A review of nanobody designs against ClpS

The target is ClpS from Oscillatoriales, the adapter protein that delivers substrates to the ATP-dependent Clp protease.

Target sequence: MSVETLEKRSTVRKLAPRYRVLLHNDEFNSMEYVVQTLMQTIPSLTQPQAVSIMMEAHTNGIALVIICAQEHAEFYCETLKNHGLTSTIEPDE

Starting nanobody: QVQLQESGGGLVQAGGSLRLSCAASGSISGIIKSGWYRQAPGKEREFVAAIFSDGSTGYADSVKGRFTISRDNAKNTVYLQMNSLKPEDTAVYYCAVGRLRGIITSYWGQGTQVTVSS

In silico complex, binder last:
């Protein structure tokens, strides 16, 4: 068994698809509510990061929230939607 | 442009039920989110329920288990079934629609009054 074969097997075991969690500006929710919901949903976000994400969505119509494993991305997206924010996910590529 | 027509509001006793409707017409391609917000006198407008183009739904904690949002794609109509109504549900209910074309354009209905008497 070659080193390349072992690396292939290891790479396959390590690879989990990564997903982008996106926030869309929909003008229905206050800026304060958006920031609060982001922080409650994604504990690793600091307040300055959540404000930056909210402002990017407000200014550009869309913002990247976080890149993570598919299961977490699906959970974050669903939780944001459960609180009335407009969120989507897409593969990170 | 998206035009929204709401109906189904009214006066009901506590414990009763109402069904709100919101029919969308006009340039309706690209709708990603449809739902309801409500505003009671002297309070800020708050999220109630939404249904997304992928079929997922969201609810405010205060209405979970009592309200159900649904959609009839053939009629371009979104419904809010409100059961076990409480006086604190009294508000003007606004249909809200987000249409995604690059960015989201937001549309509001005119509002329909829901009054729950004790």
């Amino acid at each position: 068994m070659s080193v390349e074969t072992l690396e292939k097997r290891s790479t396959v075991r390590k690879l989990a698809p990564r997903y982008r969690v996106l926030l869309h500006n929909d003008e229905f929710n206050s800026m304060e509510y958006v920031v609060q919901t982001l922080m409650q949903t994604i504990p690793s976000l600091t307040q300055p990061q959540a404000v930056s994400i909210m402002m990017e969505a407000h200014t550009n119509g869309i913002a990247l929230v976080i890149i993570c494993a598919q299961e977490h991305a699906e959970f974050y997206c669903e939780t944001l939607k459960n609180h009335g924010l407009t969120s989507t996910i897409e593969p990170d590529e | 442009q998206v035009q929204l027509q709401e109906s189904g509001g009214g006066l009901v006793q506590a414990g009763g039920s109402l069904r709100l409707s919101c029919a969308a017409s006009g340039s309706i391609s690209g709708i990603i989110k449809s739902g309801w917000y409500r505003q009671a006198p002297g309070k800020e407008r708050e999220f109630v329920a939404a249904i997304f183009s992928d079929g997922s739904t969201g609810y405010a904690d205060s209405v979970k288990g009592r309200f159900t949002i649904s959609r009839d794609n053939a009629k371009n109509t979104v419904y809010l079934q409100m059961n076990s109504l409480k006086p604190e549900d009294t508000a003007v209910y606004y249909c809200a629609v987000g249409r995604l074309r690059g960015i989201i354009t937001s549309y509001w209905g005119q509002g329909t009054q829901v009054t729950v008497s004790s």

The site on the target includes His24, the loop from Asn25 to Asn29, Gly61, and a stretch running from helical Lys81 to His83 into the loop at Gly84 to Thr86. The nanobody meets it with all three CDRs and part of its framework. Numbering is sequential along each chain, not by an antibody scheme. All structures and binding outcomes here are computed, and none has been measured.

Step 1. Ser106→Ile, in CDR3, performs about the same as the starting design in silico and is not kept. Serine hydrogen-bonds to the backbone of target Asp26 and rests on target Phe28. Isoleucine gives up the bond and lies against target Glu27 and Phe28, apparently an even trade.

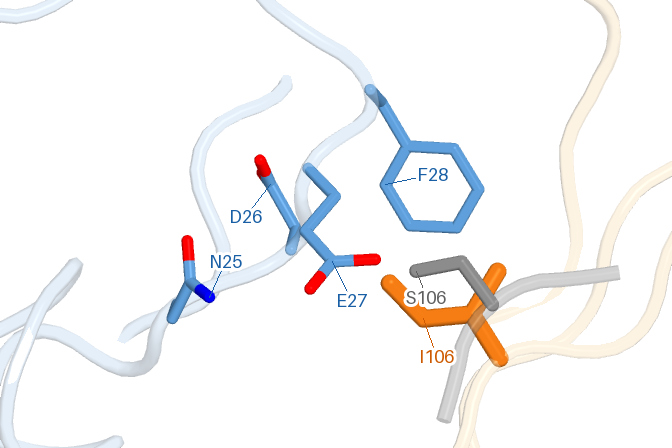
Ser106→Ile near target Asp26, Glu27 and Phe28, with the old side chain gray, the new one orange and target residues blue. The close-ups each come from a single predicted structure, whose polar contacts are dashed; the discussion ignores those that don't recur across predictions.

Step 2. Tyr107→Leu, in CDR3, underperforms the starting design in silico and is dropped. Both side chains only graze target Phe28, so the contacts do not explain the loss.

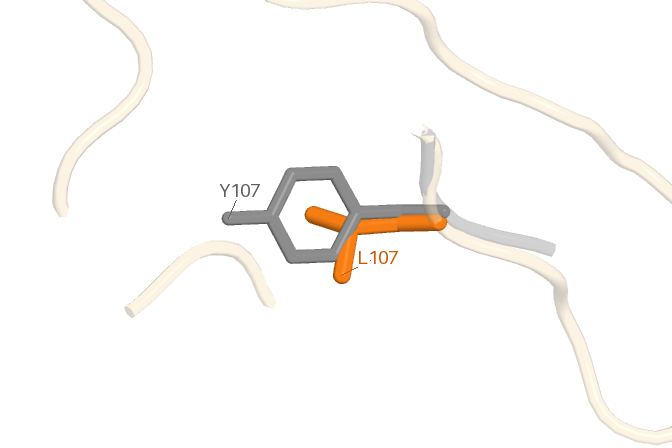
Tyr107→Leu, with no target residue close enough to draw.

Step 3. With Tyr59→Ser, in CDR2, the nanobody outperforms the starting design in silico, and the swap is carried forward. The backbone-to-backbone hydrogen bond with target Asn82 remains, and the binder's backbone makes a second bond to that residue. Since these are main-chain contacts, the smaller side chain may simply let this segment settle more comfortably.

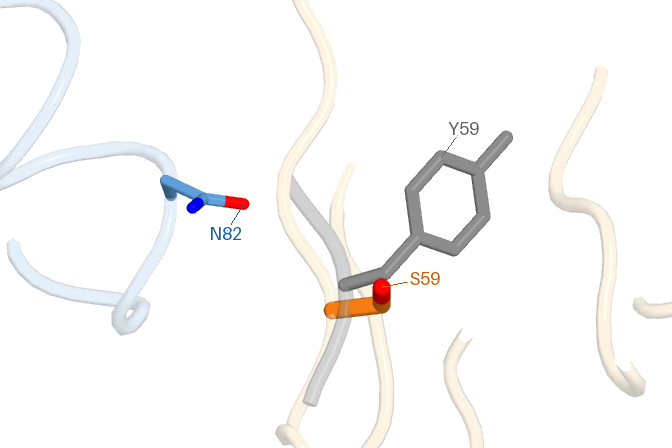
Tyr59→Ser beside target Asn82.

Step 4. Gly30→Asn, in CDR1, outperforms the best design so far in silico and is kept. Neither residue holds a steady contact with the target. Elsewhere, binder Phe52 gains contact with target Leu85, and binder Ser56 bonds to target Glu78 and leans on target Lys81, while the extra bond from step 3 disappears. The benefit seems indirect, perhaps because replacing a flexible glycine restrains the loop.

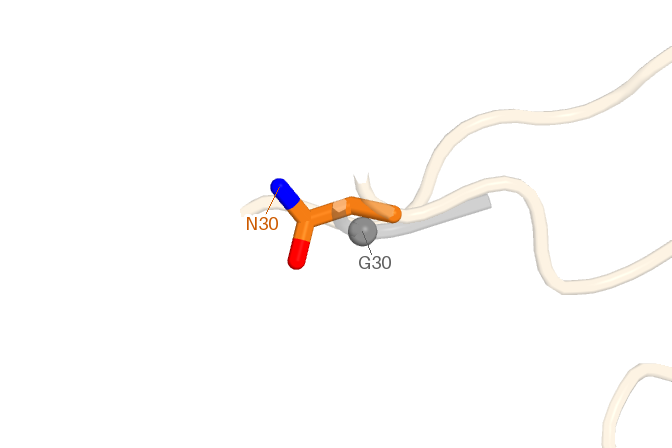
Gly30→Asn, with no target residue within drawing range.

Step 5. Ile103→Val, in CDR3, matches the best design so far in silico and is set aside. Isoleucine brushes target Asn60 and Gly61, and valine brushes only Gly61. At so light a contact, one methylene group seems to matter little.

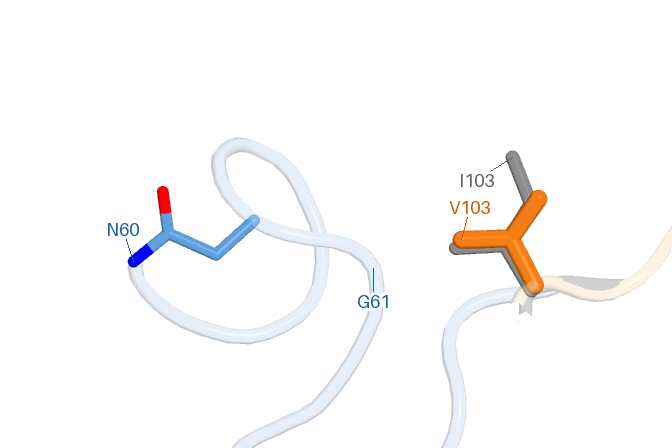
Ile103→Val near target Asn60 and Gly61.

Step 6. Phe52→Leu, in CDR2, underperforms by a wide margin in silico and is rejected. The phenyl ring lies across target Lys81, Leu85 and Thr86, whereas leucine only skims target Lys81 and Ser87. Binder Asp54 also loses its salt bridge to target Lys81, and binder Ser56 its bond to target Glu78. A few new contacts elsewhere do not compensate, which suggests that the broad ring seats CDR2.

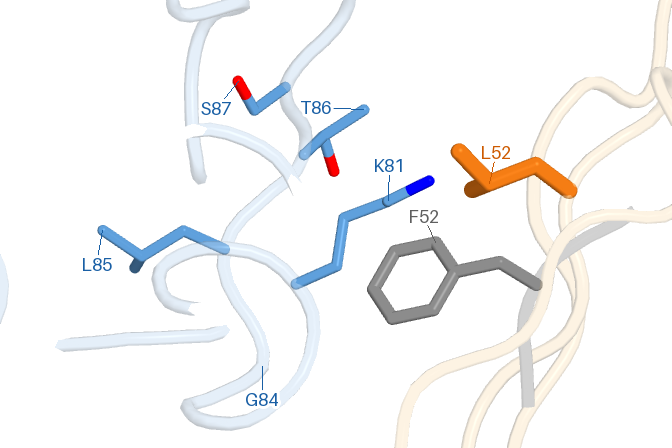
Phe52→Leu among target Lys81, Leu85, Thr86 and Ser87.

Step 7. Asp54→Thr, in CDR2, underperforms the best design so far in silico and is not kept. Aspartate forms a salt bridge with target Lys81 but sits near the like charge of target Glu78. Threonine removes that repulsion and makes a neutral hydrogen bond to Lys81. The charge pair appears to be worth more here than the repulsion costs.

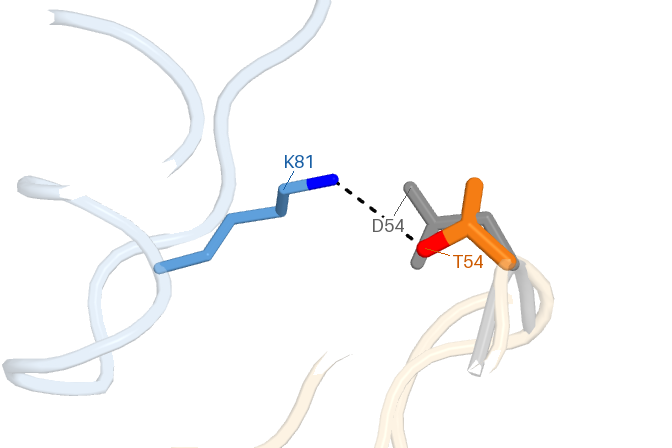
Asp54→Thr next to target Lys81.

Step 8. After Ser106→Gln, the design underperforms heavily in silico, so serine stays. By now serine bonds to the backbone of target Glu27 and touches target Glu27 and Phe28. Glutamine keeps these contacts and extends to target Asn25 and Asp26. However, binder Lys33 loses its hold on target Asp26 and Phe28, and binder Phe52 leaves target Thr86. The longer side chain may gain its contacts by displacing others.

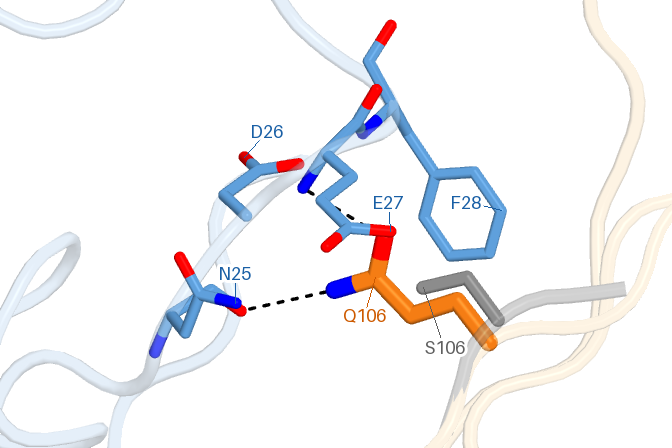
Ser106→Gln along target Asn25 to Phe28.

Step 9. Tyr107→Trp performs on a par with the best design so far in silico and is not adopted. Like tyrosine, tryptophan hardly reaches target Phe28. Since leucine fared worse here, an aromatic ring may support the nanobody's own structure.

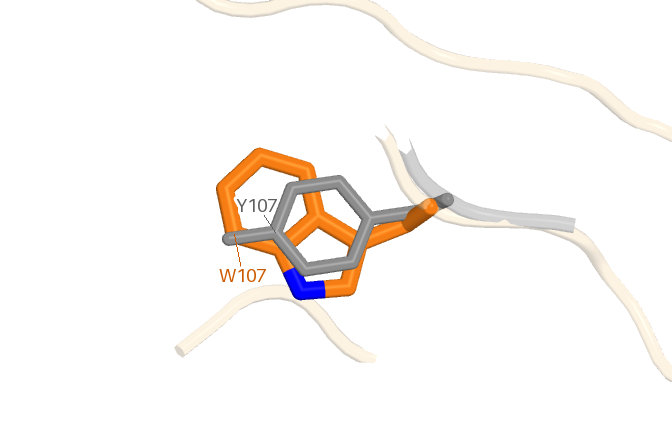
Tyr107→Trp, with no target residue near enough to show.

Step 10. Ala96→Trp, at the base of CDR3, greatly underperforms in silico and is discarded. Alanine sits against target Phe28, and tryptophan adds contact with target Asp26. But binder Lys33 comes away from that phenylalanine, and binder Tyr37 loses both its packing and its hydrogen bond with target Asn29. The indole probably crowds the space that the target's ring occupies.

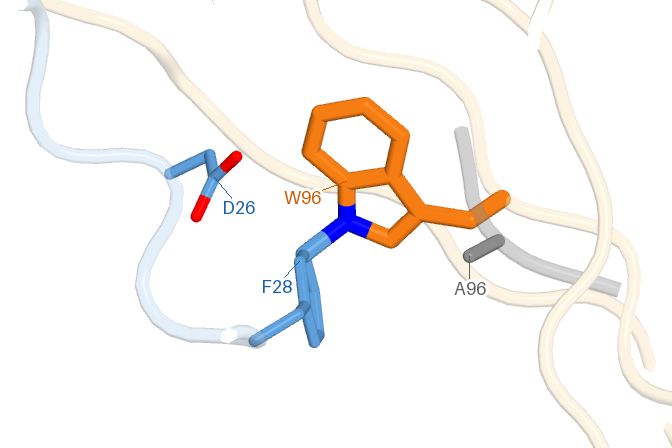
Ala96→Trp against target Asp26 and Phe28.

Step 11. Asp54→Leu underperforms in silico and is dropped. The salt bridge to target Lys81 gives way to no stable contact at all, and binder Lys33 loses its bridge to target Asp26, although CDR3 gains some contacts. As with threonine, relieving the repulsion from target Glu78 does not seem to repay the lost charge pair.

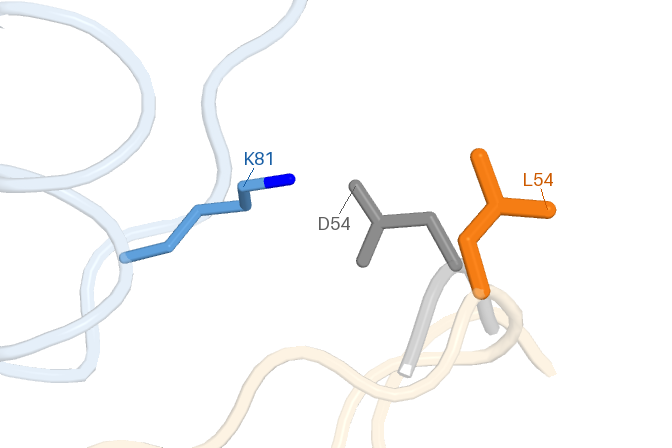
Asp54→Leu near target Lys81.

Step 12. Ser56→Gln, in CDR2, leaves performance in silico about unchanged and is not kept. Serine hydrogen-bonds to target Glu78 and Lys81. Glutamine engages both and also bonds to target Asn82, while binder Phe52 slips off target Thr86. The gains and losses may cancel.

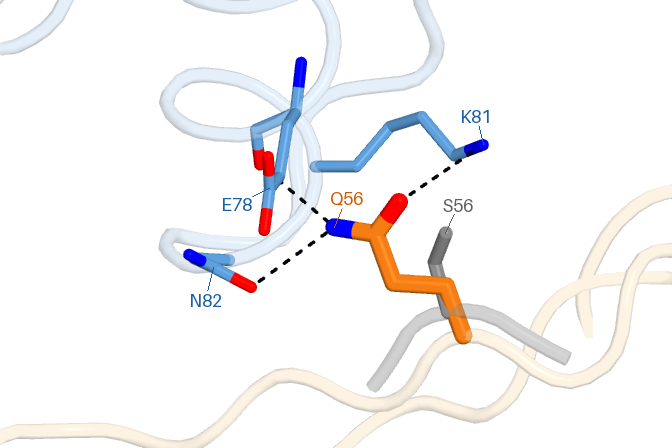
Ser56→Gln with target Glu78, Lys81 and Asn82.

Step 13. Ser56→Lys also draws level with the best design so far in silico, and serine is retained. Lysine replaces serine's two hydrogen bonds with a salt bridge to target Glu78, and lies against target Lys81. This position seems to accept varied polar side chains without rewarding extra length or charge.

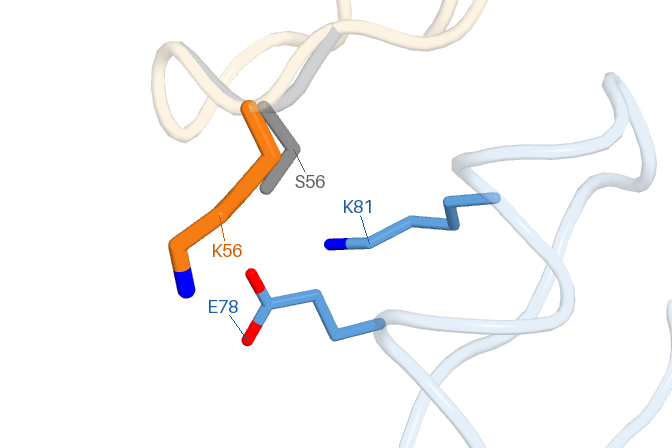
Ser56→Lys with target Glu78 and Lys81.

Step 14. With Ala96→Leu, the nanobody underperforms in silico, and the swap is rejected. Leucine contacts target Phe28 as alanine does, and binder Tyr37 and Arg45 even gain hydrogen bonds to the target's backbone. The contacts alone do not account for the decline, but the milder loss than with tryptophan fits a penalty that grows with size.

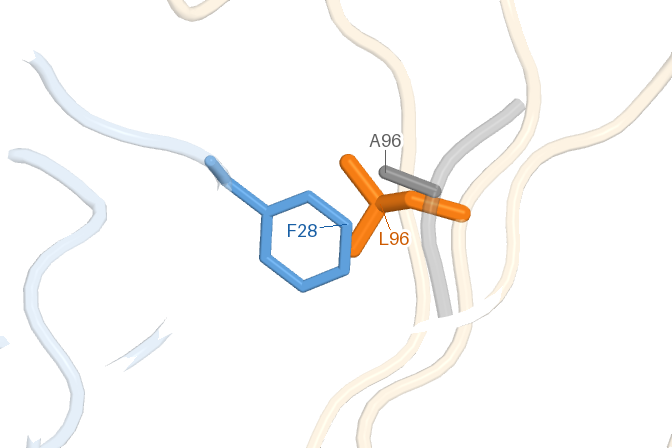
Ala96→Leu against target Phe28.

Step 15. Val97→Glu, in CDR3, underperforms severely in silico and is not kept. Either residue makes only glancing contact with target Phe28. The losses appear in CDR2, where binder Phe52 leaves target Leu85 and Thr86 and binder Ser56 releases target Glu78. A charge at this hydrophobic position may disturb the base of CDR3 and shift the whole pose.

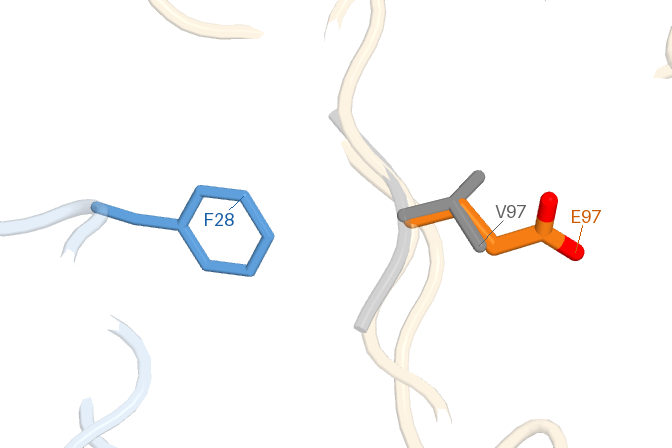
Val97→Glu near target Phe28.

Step 16. Lys33→Arg, in CDR1, outperforms the best design so far in silico and is kept. Arginine preserves lysine's contact with target Phe28 and its bond to the backbone of target Gly84. It gives up the salt bridge to target Asp26, but rests on and hydrogen-bonds to target Thr86. Binder Arg45, Phe47 and Ser59 gain contacts, while some others go, including the bridge from binder Asp54 to target Lys81. The flat guanidinium group, with its several hydrogen-bond donors, may span the two target loops better.

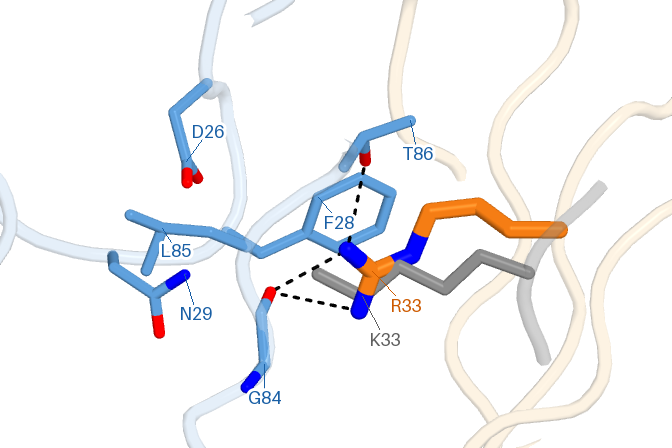
Lys33→Arg among target Asp26, Phe28, Gly84 and Thr86.

The best design overall carries Gly30→Asn/Lys33→Arg/Tyr59→Ser. It far outperforms the starting design in silico, and its interface is predicted with confidence.

Final nanobody: QVQLQESGGGLVQAGGSLRLSCAASGSISNIIRSGWYRQAPGKEREFVAAIFSDGSTGSADSVKGRFTISRDNAKNTVYLQMNSLKPEDTAVYYCAVGRLRGIITSYWGQGTQVTVSS

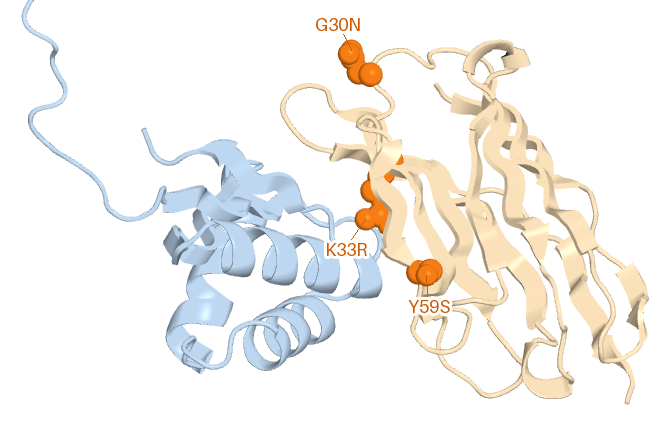
The final complex, with the target pale blue, the binder pale orange and the side chains that differ from the start as orange spheres.

The predictions favor a binder that surrounds target Phe28, here with Arg33, Tyr37, Ala96, Ile104, Ser106 and Trp108. Binder position 96 does best small, and arginine is preferred to lysine at 33, where it also reaches target Gly84 and Thr86. Along the target stretch from Lys81 to Thr86, the models favor an aromatic ring at binder position 52, a polar residue at 56, and serine over tyrosine at 59, with binder Phe47 covering target Asn82 to Gly84. Aspartate is preferred at binder position 54, though that was tested only before its salt bridge was lost. Away from close contact, the binder does well with asparagine at 30 and an aromatic residue at 107.

The predictions argue against bulk at binder position 96, glutamate at 97, glutamine at 106 and leucine at 52 or 107. They also give no reason to chase extra contacts at a single residue, since these often come at the expense of contacts elsewhere.